Side-chain edits in a minibinder against a GxxExxY protein

The binder covered a largely hydrophobic surface on the GxxExxY protein of a Gemmatimonadaceae bacterium. The site comprised two helices, the glycine-containing aromatic loop between them, and a nearby loop bearing a histidine. All structures here were modeled, so every effect on binding is a prediction, not a measurement.

Target sequence: MARAHQATWETDRTEGTPDADLTHRVIGCFLVAYRGVGFGYPEAFYSAALEILFRDAGIRARREHGMDVMFRGVSLGRFRLDYLIEDSLILELKAGHQMPPGSRAQLLTYLRMAKKRVGLLLFFGPSPEIERVSL

Starting binder, 79 residues: MELSAREIAARVIRRFEREGQPELARYFRDMFENPGKFPSDEEADNFWKREGVSEEDKRTLVRVFAEEVREATREAAAQ

Structure prediction before any mutation:
Amino acid sequence: MARAHQATWETDRTEGTPDADLTHRVIGCFLVAYRGVGFGYPEAFYSAALEILFRDAGIRARREHGMDVMFRGVSLGRFRLDYLIEDSLILELKAGHQMPPGSRAQLLTYLRMAKKRVGLLLFFGPSPEIERVSL
Amino acid sequence: MELSAREIAARVIRRFEREGQPELARYFRDMFENPGKFPSDEEADNFWKREGVSEEDKRTLVRVFAEEVREATREAAAQ
């Protein structure tokens, strides 16, 4: 018959903690996109390229995923993630000459609000930069 | 073949020219030949507003670019 132990394990796996394989595959797509696109494009172009690469790699990505900030059952407002990958990994994209100040702090805030444990900050600058952020 | 930014840009420009959209080809060429000029969404949005580029044209630029990246990626994987 059904076992609570197995159901518990599968539920835990979907609670927003990505495995190392997922982050590795996302970083791979990022590096392919950076090599093929290069520096100097608006963020929307990199975002579109990544979405294609994720789809071809079988990685589910929800763009501009909106969420409520909840306090004791009441919404205090809404926020929007750049990407939620496989319902577990928050992905934040930046493009420009310099990483915007506060990007890491912003991602930490998103992780707490969305109750996710791992995020990736991907920077399409003059050199590619990758920062893994975890709670 | 490996992906390269120059090949992808050439694909996009040729496609716009072939499809009778030389204005979009010119906008894309200008952006590619001036790397870093519009690296942020804010800077790009200000430029497009100043030049009168419609939201539909912006979506078309991004869509065609993404399609050519996909095609180039698939060709490279077949090598």

Each design was made from the parent sequence, meaning the best one found up to that point, and only favorable designs replaced it.

The first design combined Glu2Met, Asp41Glu and Ala66Ser and was computed to be strongly unfavorable. Binder Asp41 had hydrogen-bonded to the backbone of target Glu43 and Ala44, a geometry that a longer side chain might miss. No reliable complex emerged, however, so the cause remained open.

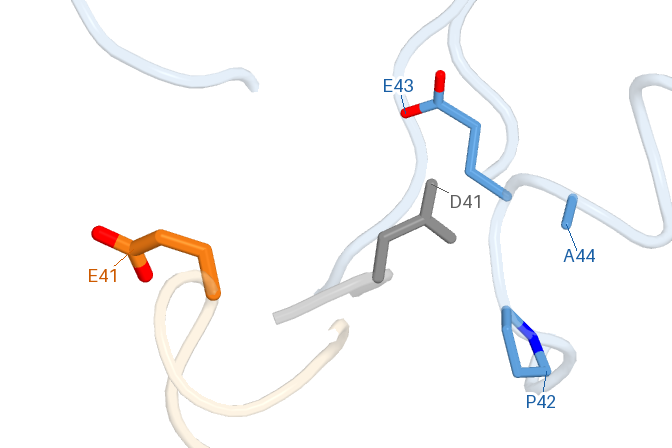
Asp41Glu overlaid on the parent pose near target Pro42, Glu43 and Ala44, with the old side chain gray, the new one orange and target residues blue. Only one of the repeated predictions is pictured each time, with dashes for its possible hydrogen bonds; only those that persist from model to model count as bonds in the text.

Phe28Tyr alone was computed to be neutral. The ring kept its contact with target Tyr41, added a hydrogen bond to it and reached target Phe45, while binder Ala66 left target Ala48. The cost of partly burying a hydroxyl may have offset the gains.

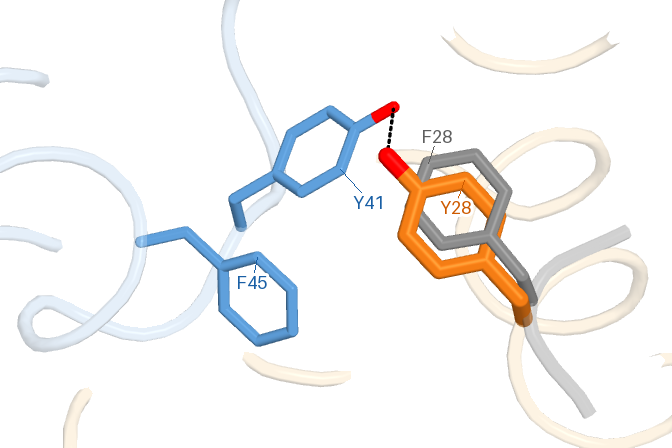
Phe28Tyr beside target Tyr41 and Phe45.

Together, Leu3Ile, Phe38Asn and Val62Ala were computed to be highly unfavorable, and the binder could not be placed with confidence. Its Leu3 had rested on target Gly36 and its Val62 on target Ala44 and Phe45. Binder Phe38 had only grazed the target, though it may have supported the binder's own fold.

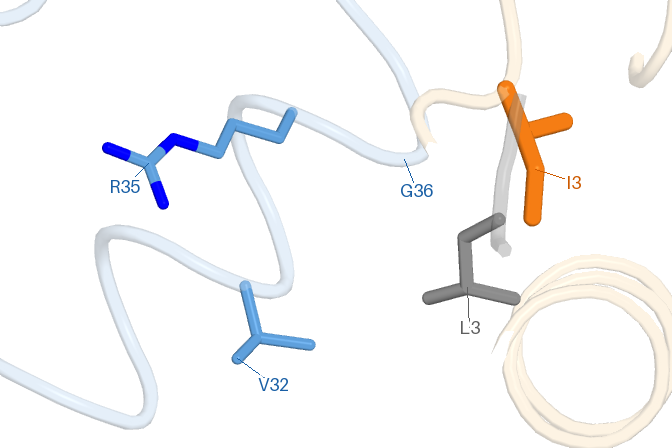
Leu3Ile near target Val32, Arg35 and Gly36.

A design carrying Leu3Tyr, Val62Ala and Phe65Met was computed to be strongly unfavorable, with no dependable pose. Binder Val62 and Phe65 had both covered target Phe45, so shrinking one and removing the other's ring plausibly undermined the hydrophobic center.

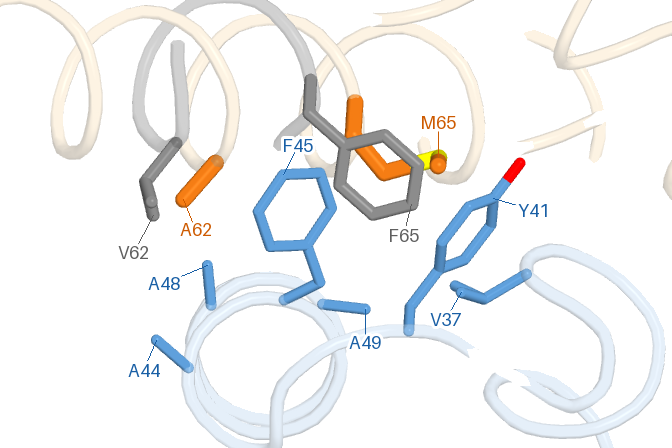
Phe65Met and Val62Ala facing target Val37, Tyr41, Ala44 and Phe45.

The single edit Pro39Ala was computed to be favorable and entered the parent sequence. Proline had only skimmed the target's loops, whereas alanine settled against target Phe39, Gly40 and Gly96. Removing the proline ring probably let the binder loop fit the backbone that these glycines leave exposed.

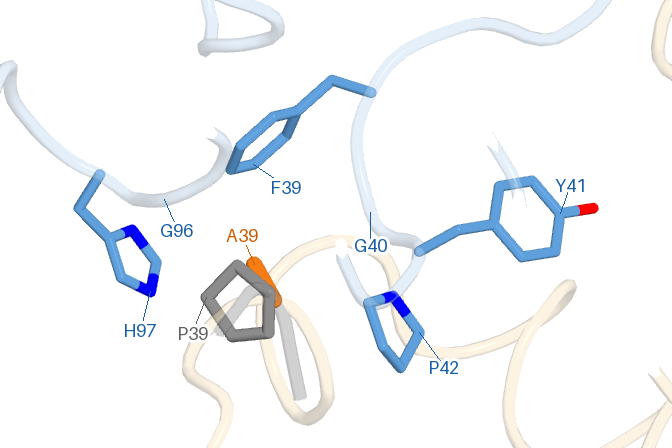
Pro39Ala among target Phe39, Gly40, Gly96 and His97.

Ala5Ser, Pro35Ala and Asp41Asn were computed to be unfavorable as a set. Binder residue 5 lost its backbone hydrogen bond with target Gly36 and its packing on target Val37, and binder Ala39 withdrew from target Phe39 and Gly96. New contacts, including binder Ala35 against target Gly40, apparently did not compensate.

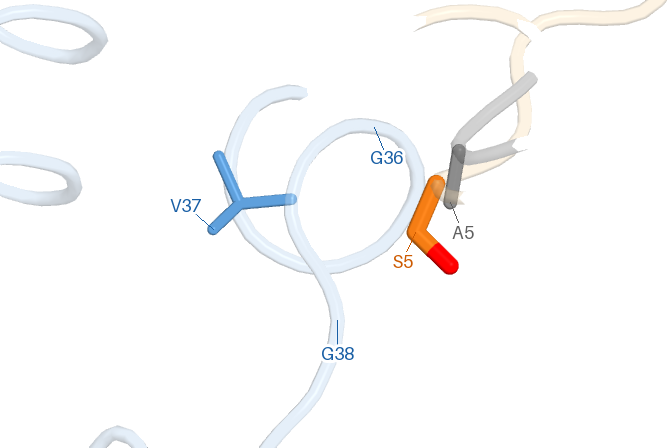
Ala5Ser beside target Gly36, Val37 and Gly38.

The combination of Leu3Gln, Ile8Gln and Ala66Ser was computed to be neutral. Binder Gln3 gave up the leucine's contacts with target Val32 and Gly36, but binder Ser66 fitted against target Ala48 and Ala49. Small losses and gains may have balanced.

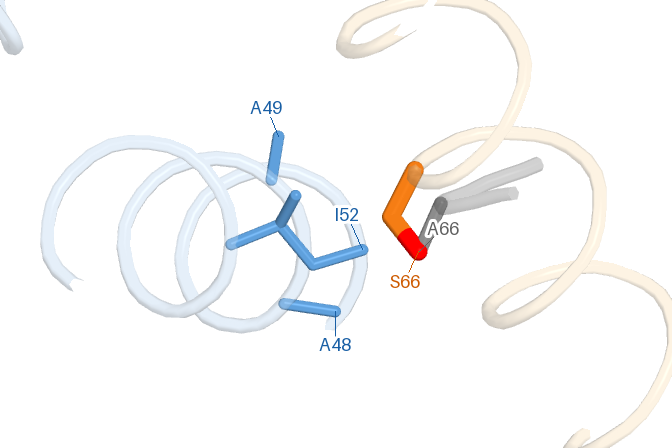
Ala66Ser facing target Ala48, Ala49 and Ile52.

Ala39Gln, Phe65Leu and Ala66Leu were computed to be highly unfavorable and yielded no trustworthy complex. Both binder alanines had sat close against the target, while binder Phe65 had covered target Val37 and Phe45. Crowding, loss of the ring, or both could have been responsible.

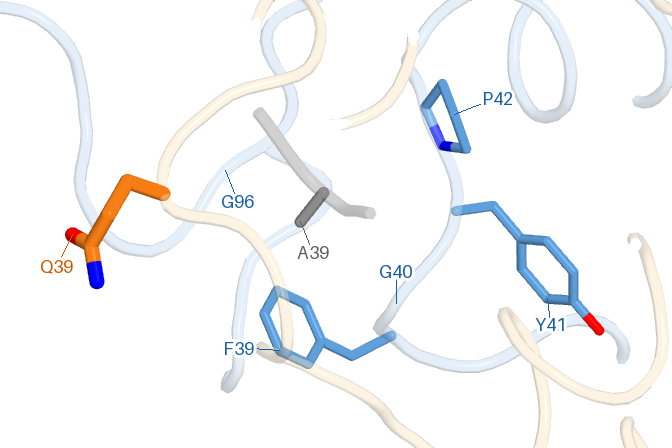
Ala39Gln overlaid on the parent pose near target Phe39, Gly40 and Gly96.

With Leu3Asn, Ser4Asn and Ala5Ser, the result was computed to be favorable, and all three edits were carried forward. Binder Asn3 made no lasting contact, but Asn4 lay against target Gly36. Binder Ser5 kept the backbone hydrogen bond to that glycine and added one to the backbone of target Val37. Since Ala5Ser had also appeared in an unfavorable design, its value seemed to depend on the accompanying edits.

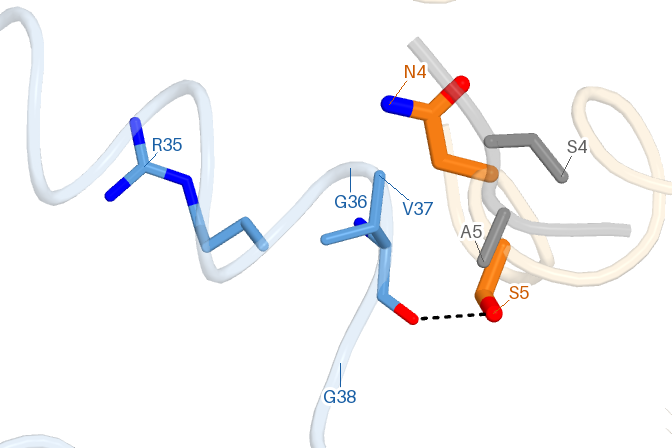
Ala5Ser and Ser4Asn along target Arg35, Gly36, Val37 and Gly38.

Phe28Leu, Pro35Gly and Ala39Val were computed to be strongly unfavorable. Binder Val39 gained contact with target Gly96 and His97, yet binder Gly36 lost its backbone hydrogen bond to that histidine. Binder Leu28 no longer reached target Tyr41, and the new glycine may have loosened the binder loop.

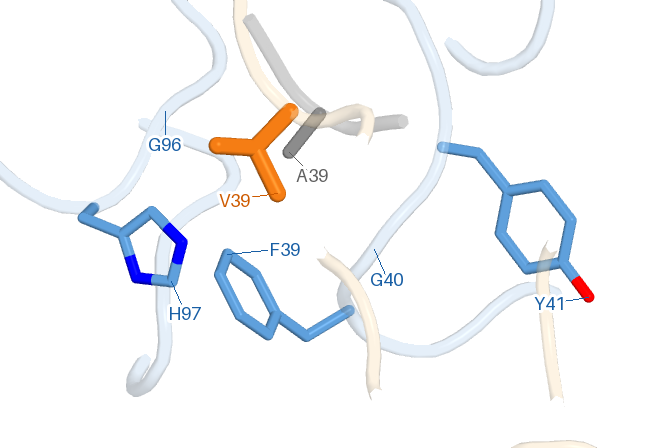
Ala39Val among target Phe39, Gly40, Gly96 and His97.

A design with Ser5Lys, Phe28Thr and Glu43Val was computed to be very unfavorable. Binder Lys5 lost the serine's hydrogen bonds, Thr28 fell short of target Tyr41 and Phe45, and the nonpolar binder Val43 could not replace the glutamate's hydrogen bond to target His97. Any of these losses could have contributed.

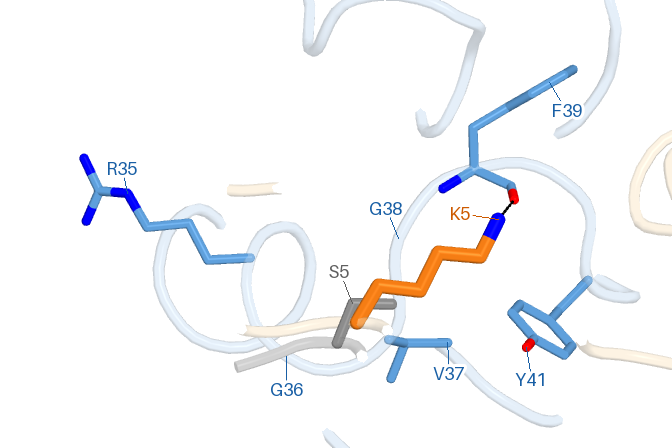
Ser5Lys near target Arg35, Gly36, Val37 and Tyr41.

Glu43Arg, Phe65Tyr and Val69Leu were jointly computed to be strongly unfavorable. Binder Tyr65 held target Phe45 but lost target Val37 and Tyr41, perhaps because its hydroxyl suited this nonpolar spot poorly. Binder Leu69 traded target Val37 for Ile52, and the hydrogen bonds from binder positions 5 and 43 disappeared.

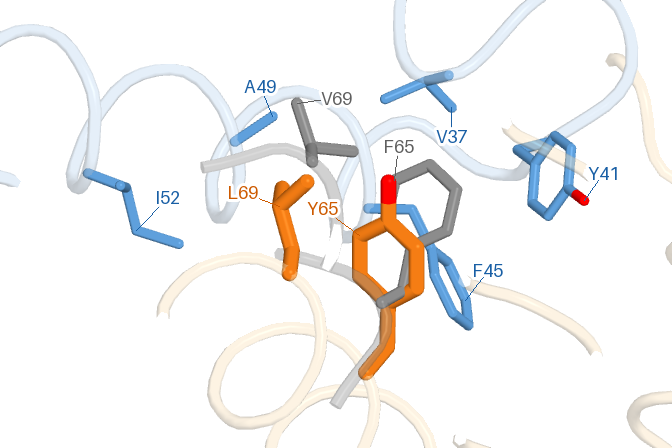
Phe65Tyr and Val69Leu facing target Val37, Tyr41, Phe45, Ala49 and Ile52.

The edits Ile8Ser, Ala44Phe and Ala66Leu were computed to be highly unfavorable, leaving the pose uncertain. Binder Ala44 had lain against target Pro42, and binder Ala66 against target Ala48 and Ile52. Larger groups there might have wedged the surfaces apart, although shortening binder Ile8, which had touched target Gly36, could also have mattered.

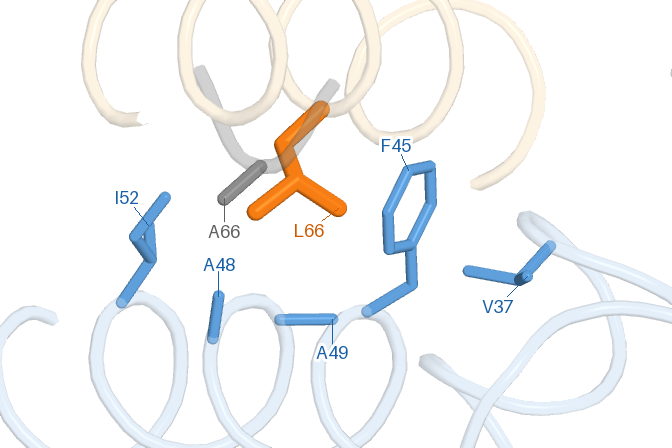
Ala66Leu near target Phe45, Ala48, Ala49 and Ile52.

Glu43Val, Val69Phe and Arg70Ala were computed to be neutral overall. Binder Phe69 kept the valine's contacts with target Val37 and Ala49 and spread onto target Ala33, Gly36 and Leu53. The hydrogen bonds to target His97 and the salt bridge from binder Arg70 to target Asp56 were lost, possibly canceling the benefit of broader packing.

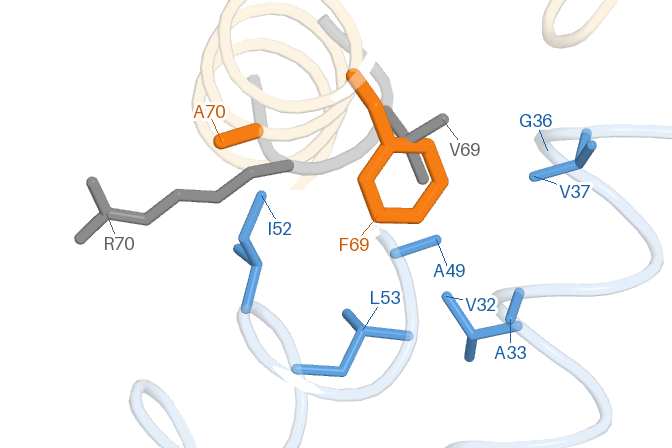
Val69Phe and Arg70Ala near target Val37, Ala49, Ile52 and Leu53.

Asn3Leu, Val69Phe and Ala77Arg were computed to be strongly favorable and formed the new parent sequence. The restored binder Leu3 covered target Val32 and Gly36, while binder Phe69 spanned target Gly36, Val37, Ala49, Ile52 and Leu53. Binder Arg77 only brushed target Asp56. Greater hydrophobic burial probably outweighed the loss of binder Ser5's earlier hydrogen bonds, although no edit was tested alone.

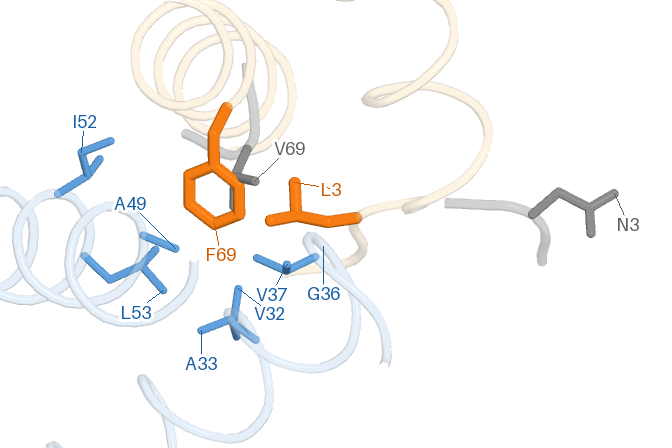
Val69Phe and Asn3Leu near target Val32, Gly36, Val37, Ile52 and Leu53.

Asn4Phe, Asp41Gly and Ala66Tyr were computed to be very unfavorable. Binder Tyr66 lay across target Ala48, Glu51 and Ile52 and hydrogen-bonded to target Arg55. However, binder Leu3 and Ser5 left target Gly36, and binder Glu43 released target His97, suggesting that local gains came at the expense of the overall fit.

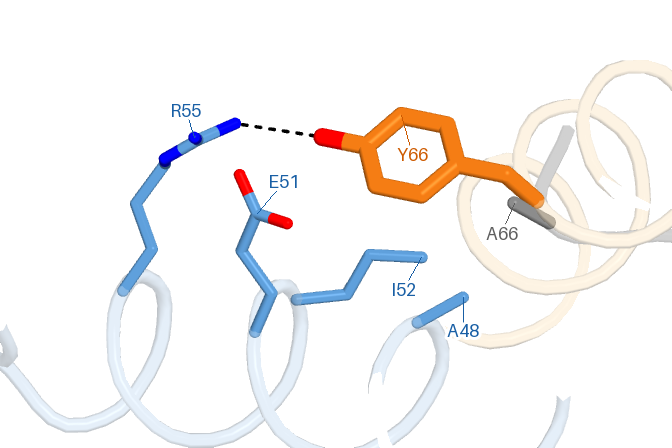
Ala66Tyr beside target Ala48, Glu51, Ile52 and Arg55.

The best design overall carried Ser4Asn, Ala5Ser, Pro39Ala, Val69Phe and Ala77Arg, and it was computed to be far more favorable than the start.

Final sequence: MELNSREIAARVIRRFEREGQPELARYFRDMFENPGKFASDEEADNFWKREGVSEEDKRTLVRVFAEEFREATREARAQ

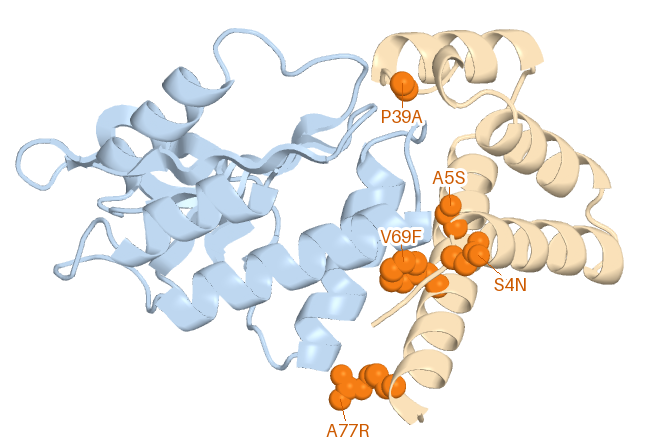
The whole final complex, with the target pale blue, the binder pale orange and side chains that differ from the start as orange spheres.

The predictions favored a hydrophobic center, with binder Phe28, Met31, Val62 and Phe65 gathered around target Tyr41 and Phe45. Position 28 tolerated tyrosine, but every design that removed its ring or replaced Val62 or Phe65 fared much worse, always alongside other edits. Binder Leu3 and Phe69 extended the nonpolar cover over the target helices.

At the edges, the predictions favored small binder side chains: alanine at 39 and 44, and alanine or serine at 5 and 66. The best design also kept the hydrogen bonds from binder Gly36 and Glu43 to target His97. The changes to avoid appeared to be stripping aromatic rings from the center and adding bulk at those close approaches, even where a larger side chain made new contacts of its own.